# A nanobody against a grass histidine-containing phosphotransfer protein

The surface that this nanobody covers is a helical face of a histidine-containing phosphotransfer protein from the grass family, Poaceae. It combines leucine, valine and phenylalanine side chains with a stretch of small residues, several glutamines and a little negative charge.

Target sequence: MDAANQLTALLNNMFATGLLDEQFQQLQMLQDPSAPDFVSEVVTLFCQDGERIIGELAKLLEKPTVDFDRVDAFVHQLKGSSASVGAQKVKNTCVQFREVCQLKSRDGCLKTLDLVRTEFYDLRGKFQTMLQLEKHIQGFK

Starting nanobody: QLQLVESGGGLVQAGGSMRLSCAASRNPLKQWMGWHRQAPGKQRELVAKIDLATIDYADSVKGRFTISRDNTKNTVYLQMNSLKVEDTAVYYCAAGPLFEDPLYWGQGTQVTVSS

Backbone model:
Amino acid sequence: MDAANQLTALLNNMFATGLLDEQFQQLQMLQDPSAPDFVSEVVTLFCQDGERIIGELAKLLEKPTVDFDRVDAFVHQLKGSSASVGAQKVKNTCVQFREVCQLKSRDGCLKTLDLVRTEFYDLRGKFQTMLQLEKHIQGFK
Amino acid sequence: QLQLVESGGGLVQAGGSMRLSCAASRNPLKQWMGWHRQAPGKQRELVAKIDLATIDYADSVKGRFTISRDNTKNTVYLQMNSLKVEDTAVYYCAAGPLFEDPLYWGQGTQVTVSS
Repeated sequence: MDAANQLTALLNNMFATGLLDEQFQQLQMLQDPSAPDFVSEVVTLFCQDGERIIGELAKLLEKPTVDFDRVDAFVHQLKGSSASVGAQKVKNTCVQFREVCQLKSRDGCLKTLDLVRTEFYDLRGKFQTMLQLEKHIQGFK
Repeated sequence: QLQLVESGGGLVQAGGSMRLSCAASRNPLKQWMGWHRQAPGKQRELVAKIDLATIDYADSVKGRFTISRDNTKNTVYLQMNSLKVEDTAVYYCAAGPLFEDPLYWGQGTQVTVSS
């Protein structure tokens, strides 16, 4: 299967499973010859930001006394960036995370952190594959 | 360099409305735009921001303030309804790279809400 077919199949799967929503299509529509790397740049920034936020959340929730205001702020950031790139599944889990954070439930936050970590790293792996396939299509750069 | 120019501030009675405008010097496609405010003796805080297709509001203004963007004019608006004395502040237009802190600031416009 050539790289173009593999890329199409990957994206179709990500949409079909709800990992991505229509906002990702809007992101793709902004890419043109004057900004040929727009999607790759945004996706790279999102993944870096998400990794940092998940790490900070883990540190905050490990403490004996949890600062739920700081937890909520980081989850809000991840929810916002997920919405902006169309990461529907991660965004929806962030909504759940904010709810348990408002209840000040350490156990609820830990369970939801595990879920968002799983979904985020699944998404990140698929985005990395997408970028590798795009490089291959652009002439093996 | 992105330049931001605010307009629309002034004096208004509590319960009133006011609209702020912020014109960007060029198309800020890769940047979020928004509004921060700073009340006397307080830290500057986010009021509202819009990036790509998403909008975020501070809890204190939800349901009362509306941010909107006119891409044909490179302008963002803040419609402020049901104004309270606590909304008194200098309002700053802000913009920055996606997922990052503000990089560009306007000069600010005073909004004063009298009882």

All structures and outcomes here are computed predictions, and none has been tested by experiment. Residues are numbered sequentially along each chain, with no antibody numbering scheme. Each variant makes one edit to the running best, initially the starting nanobody, which has no reliably predicted position on the target.

## Phe99His

Phe99His, in CDR3, is predicted to bind worse than the running best. Histidine keeps a flat ring but is smaller and more polar than phenylalanine. Neither design is placed reliably, so contacts cannot explain the loss. The edit is dropped.

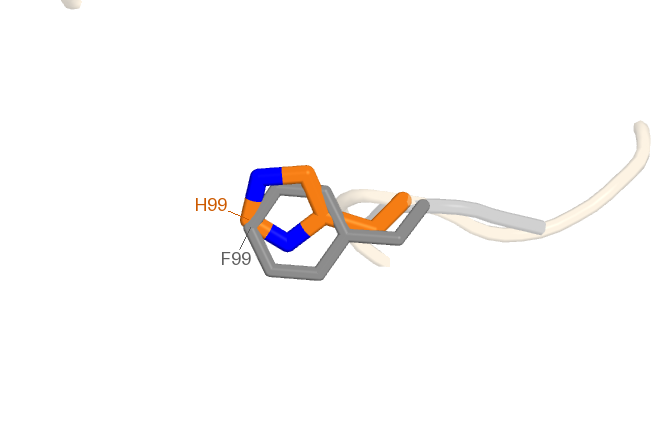
Phe99His, with the old binder laid onto the new pose, the old side chain gray and the new one orange; target residues, blue in other close-ups, are too distant to be drawn. Each close-up shows one of several predicted models, with close polar atoms joined by dashes; some don't hold up in repeat predictions, and the text doesn't count them.

## Phe99Glu

If Phe99Glu is made, predicted binding weakens. A flexible, negatively charged side chain replaces a hydrophobic ring, and the binder's position remains uncertain. Losing the ring may be the cost, and Phe99 stays.

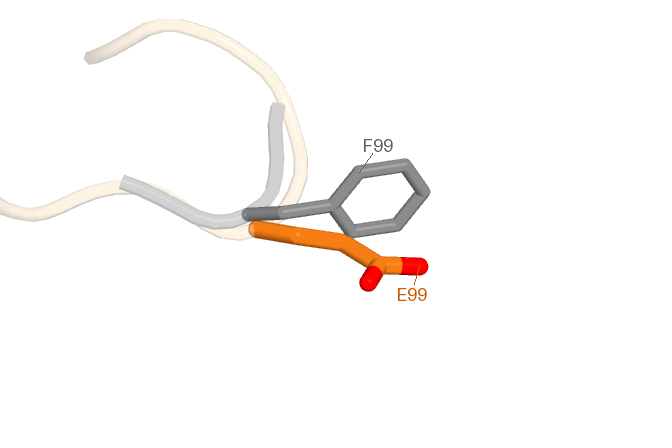
Phe99Glu, with the old binder laid onto the new pose and no target residue near enough to draw.

## Phe99Tyr

Given Phe99Tyr, the variant is expected to fall short of the running best. Tyrosine adds only a hydroxyl, which needs extra room and, if buried, a hydrogen-bond partner. Either need could go unmet, though there is no dependable pose to check. The edit is set aside.

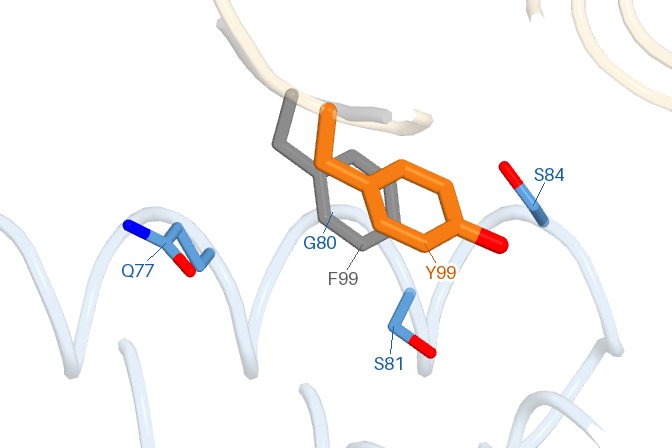
Phe99Tyr, with the old binder laid onto the new pose, beside target Gln77, Gly80, Ser81 and Ser84.

## Phe99Arg

The predicted affinity of the Phe99Arg variant comes out behind that of the running best. Again, neither design has a trustworthy pose. Since both charges fare worse here, the position probably prefers a nonpolar side chain. Phe99 is retained.

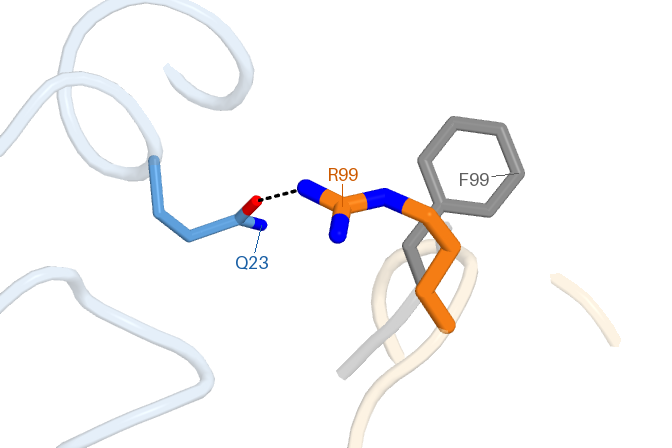
Phe99Arg, with the old binder laid onto the new pose, beside target Gln23.

## Asp56Asn

The Asp56Asn variant is modelled to bind about as readily as the running best. This CDR2 edit removes a negative charge while nearly preserving shape. Placement is uncertain before and after, and the charge seems to matter little in this background. Asp56 stays.

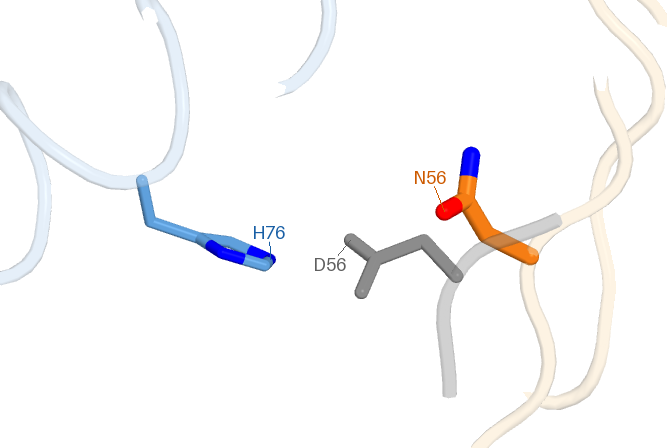
Asp56Asn beside target His76.

## Leu29Val

Against the running best, Leu29Val is predicted to be roughly equivalent. This CDR1 side chain becomes shorter but remains hydrophobic, and the binder still lacks a settled position. The edit is not carried forward.

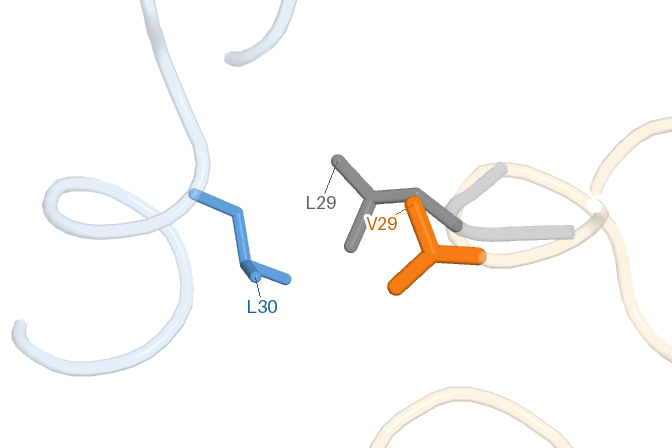
Leu29Val beside target Leu30.

## Glu100Gly

With Glu100Gly, the binder is predicted to bind better than the running best. It now takes a pose clear enough for contacts to be read, yet its new Gly100, in CDR3, makes no consistent contact with the target.

The benefit is therefore probably indirect. Glycine permits backbone angles that other residues disfavor, which may help the binder's neighboring Phe99 reach the surface. Removing a negative charge may also ease the approach to a face bearing target Glu41 and Asp49. This variant cannot separate the two explanations. It becomes the running best.

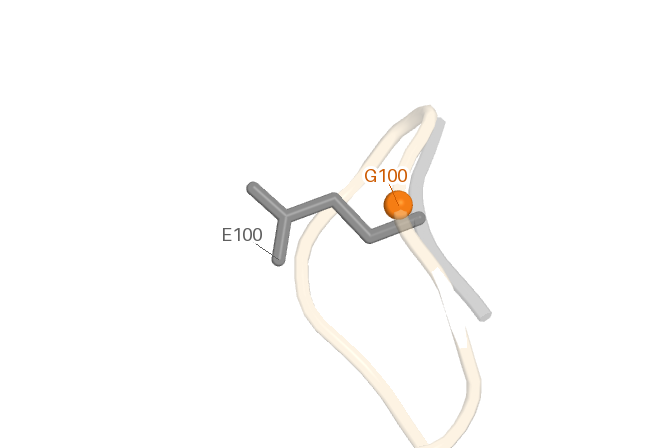
Glu100Gly, with no target residue near enough to draw.

## Lys30Phe

Given Lys30Phe, the variant is expected to bind less well than the running best. In CDR1, the binder's Lys30 lies against target Phe38 and forms a salt bridge with target Glu41. Lysine suits this spot because it offers a hydrocarbon stem to the ring and a positive tip to the carboxylate.

Phenylalanine cannot supply that charge, and the variant has no reliable pose. The missing salt bridge is a plausible cause, although the bulk of the ring could also contribute. Lys30 is kept.

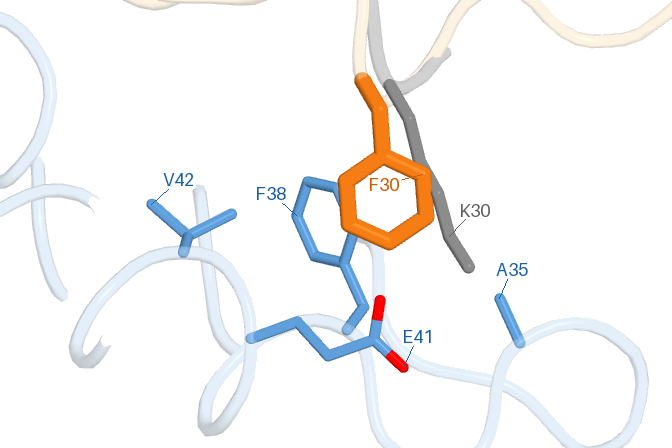
Lys30Phe with target Ala35, Phe38, Glu41 and Val42.

## Asp51Glu

The computed affinity of the Asp51Glu variant comes out ahead of the running best. The binder's Asp51, in CDR2, hydrogen-bonds to target Ser84, and Glu51 engages the same residue through a backbone hydrogen bond. Meanwhile, binder Phe99 loses its contact with that serine.

Glutamate keeps the charge and adds one methylene, which may let the loops settle more comfortably around the serine. The contacts alone do not explain the gain. The edit joins Glu100Gly in the running best.

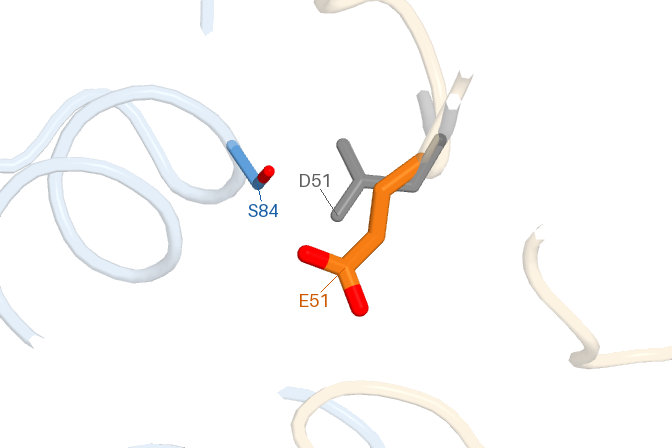
Asp51Glu beside target Ser84.

## Phe99Val

The Phe99Val variant is predicted to bind far less readily than the running best. In the running best, binder Phe99 nestles against target Val42, Leu45, Phe46, Asp49, Ser81 and Val85, a largely hydrophobic patch that suits a broad nonpolar ring.

With valine, the binder can no longer be placed with confidence. Valine is hydrophobic too, but probably too short to span the patch. The edit is dropped.

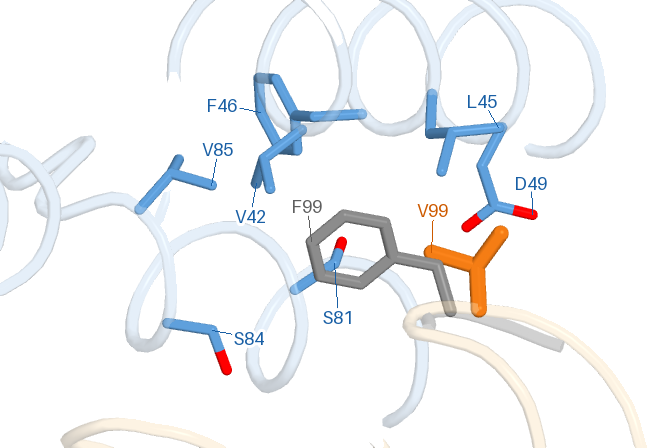
Phe99Val, laid onto the earlier design's pose, with target residues including Val42, Leu45, Phe46 and Val85.

## Phe99Asn

Compared with the running best, Phe99Asn is predicted to bind far worse. A small polar amide replaces the ring that rests on target Leu45, Phe46 and Val85, and no dependable pose remains. Asparagine would likely cover less of the patch and give up hydrogen bonds to water with little in return. Phe99 stays.

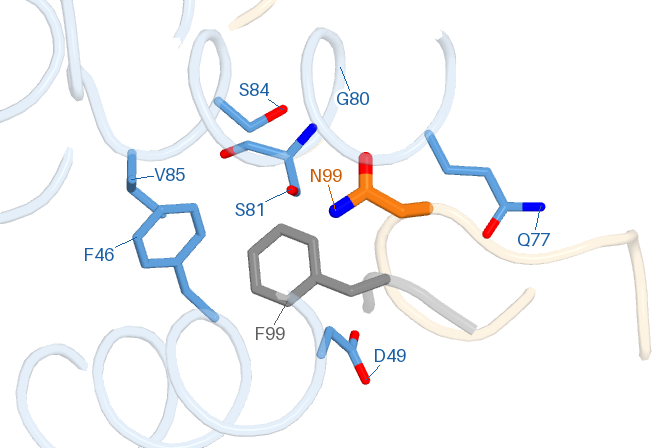
Phe99Asn with target residues including Phe46, Asp49, Ser81 and Val85.

## Thr54Val

If Thr54Val is made, the binder is expected to bind about as well as the running best. Its Thr54, in CDR2, touches target Ala83 and Ser84 and hydrogen-bonds to the latter. Valine swaps the hydroxyl for a methyl group, losing that bond while keeping both packing contacts and adding one with target Gln23. Binder Leu52 also gains a backbone hydrogen bond to that glutamine.

The gains and the loss appear to cancel, suggesting that the hydroxyl is replaceable. The running best keeps Thr54.

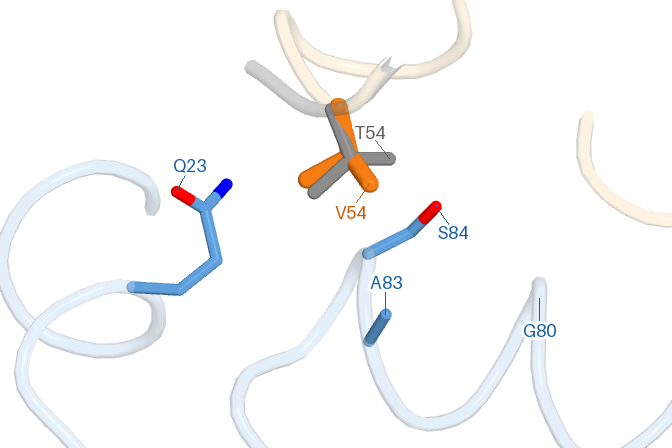
Thr54Val with target Gln23, Gly80, Ala83 and Ser84.

## Phe99Ile

Given Phe99Ile, the variant is expected to fall far short of the running best. The ring's contacts across the hydrophobic patch give way to an uncertain pose. Isoleucine is larger than valine and strongly nonpolar, so hydrophobicity alone seems insufficient here, and the reach and flatness of phenylalanine probably matter. The edit is discarded.

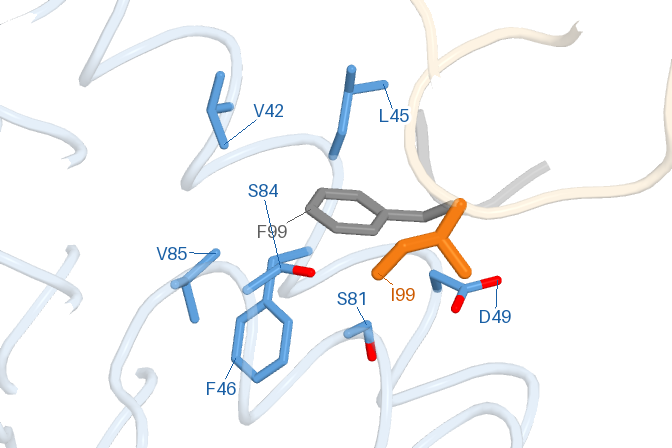
Phe99Ile, laid onto the earlier design's pose, with target residues including Leu45, Phe46, Ser81 and Val85.

## Glu51Thr

The predicted affinity of the Glu51Thr variant comes out far behind the running best. Binder Glu51 has a backbone hydrogen bond with target Ser84, whereas the threonine variant cannot be placed reliably.

That bond alone hardly explains so large a loss. Threonine is uncharged and branches next to the backbone, so it may remove a useful charge or alter the shape of CDR2. Glu51 is retained.

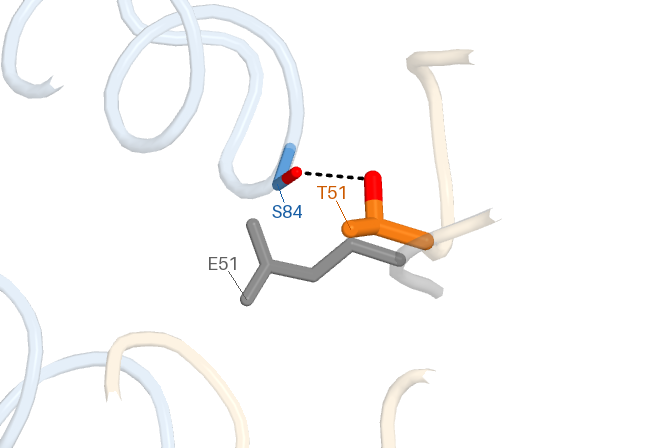
Glu51Thr beside target Ser84.

## Leu52Trp

The Leu52Trp variant is modelled to bind much less readily than the running best. The binder's Leu52, in CDR2, sits against target Leu27, Phe38 and Ser84, a mostly nonpolar setting. With tryptophan, the pose becomes uncertain. Its rigid double ring is probably too large for the space, and Leu52 stays.

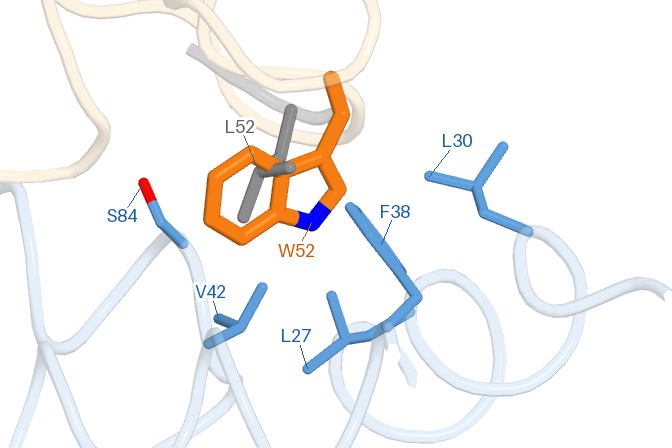
Leu52Trp with target Leu27, Leu30, Phe38, Val42 and Ser84.

## Leu52Ser

Set against the running best, Leu52Ser is predicted to bind far worse. Small, polar serine is unlikely to replace leucine's packing against target Leu27 and Phe38, and the variant has no settled pose. Together with the tryptophan result, this suggests that the site needs a hydrophobic side chain of moderate size. The edit is dropped.

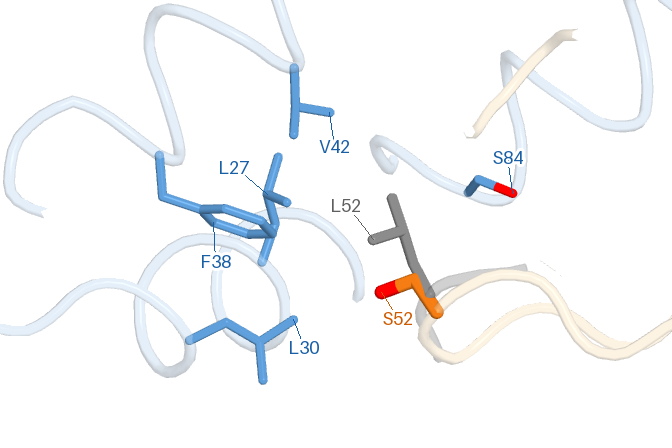
Leu52Ser, laid onto the earlier design's pose, with target Leu27, Leu30, Phe38, Val42 and Ser84.

## Thr54Leu

With Thr54Leu, the binder is predicted to bind far better than the running best. Leucine gives up threonine's hydrogen bond to target Ser84 and rests against target Gln23, Ala83 and Ser84.

The surrounding interface shifts as well. Binder Glu51 gains packing against target Ser84, binder Leu52 reaches target Val42, and binder Ala53 forms a backbone hydrogen bond with target Gln23. In exchange, binder Lys30 leaves target Phe38, binder Phe99 leaves target Val42, and binder Asp56 loses a hydrogen bond to target His76.

Valine at position 54 touches the same target residues without a predicted gain, so those partners alone do not explain the result. Leucine is longer and branches farther from the backbone, which may fill the space more fully and seat CDR2 better. The edit is carried forward.

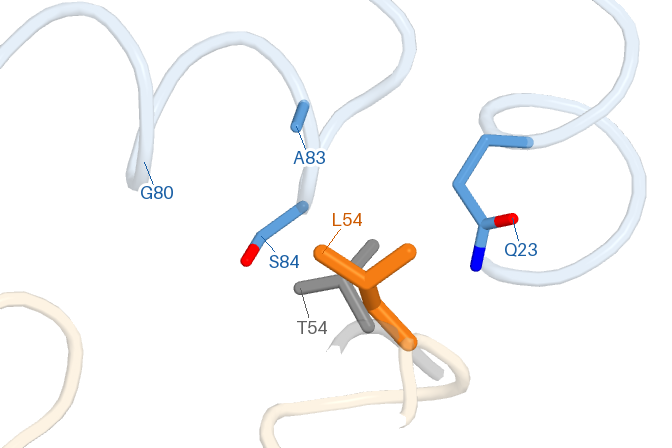
Thr54Leu with target Gln23, Gly80, Ala83 and Ser84.

## Asp51Glu, Thr54Leu and Glu100Gly together

The best design overall carries these three edits. It is predicted to bind far better than the starting nanobody, and its interface is modelled with confidence.

Final nanobody: QLQLVESGGGLVQAGGSMRLSCAASRNPLKQWMGWHRQAPGKQRELVAKIELALIDYADSVKGRFTISRDNTKNTVYLQMNSLKVEDTAVYYCAAGPLFGDPLYWGQGTQVTVSS

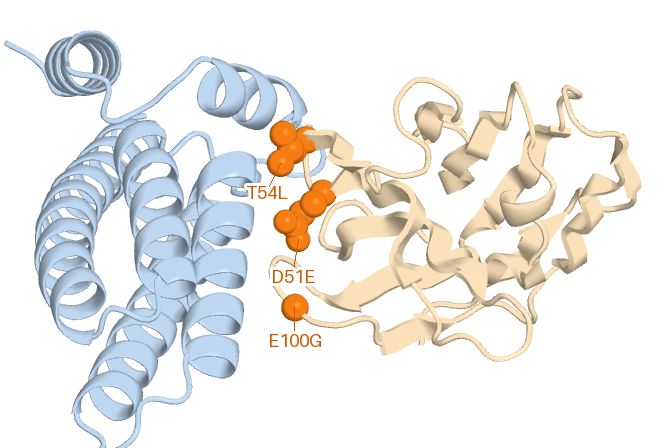
The whole final complex, with the target pale blue, the binder pale orange and the side chains that differ from the start as orange spheres.

## What this target wants from a binder

The predictions favor two closely fitted hydrophobic anchors. Binder Phe99 lies on target Leu45, Phe46, Ser81 and Val85, and every replacement tried fares worse, whether charged, polar, aliphatic or another ring. Binder Leu52 meets target Leu27, Phe38, Val42 and Ser84, and tolerates neither bulky tryptophan nor small serine.

Around target Ser84, they favor glutamate at binder position 51 over aspartate or threonine, and leucine at 54 over threonine or valine. Between these positions, binder Ala53 touches target Gln26 and makes a backbone hydrogen bond with target Gln23, though no variant tests it.

In CDR1, they favor lysine over phenylalanine at binder position 30, where it pairs with target Glu41. Binder Leu29 touches target Phe38. Both it and binder Asp56 accept a conservative edit, but that evidence comes from designs without a reliable pose.

Finally, the predictions favor glycine over glutamate at binder position 100, despite its lack of a steady target contact. The edits they disfavor most strongly change the size or shape of either hydrophobic anchor, or put threonine at binder position 51.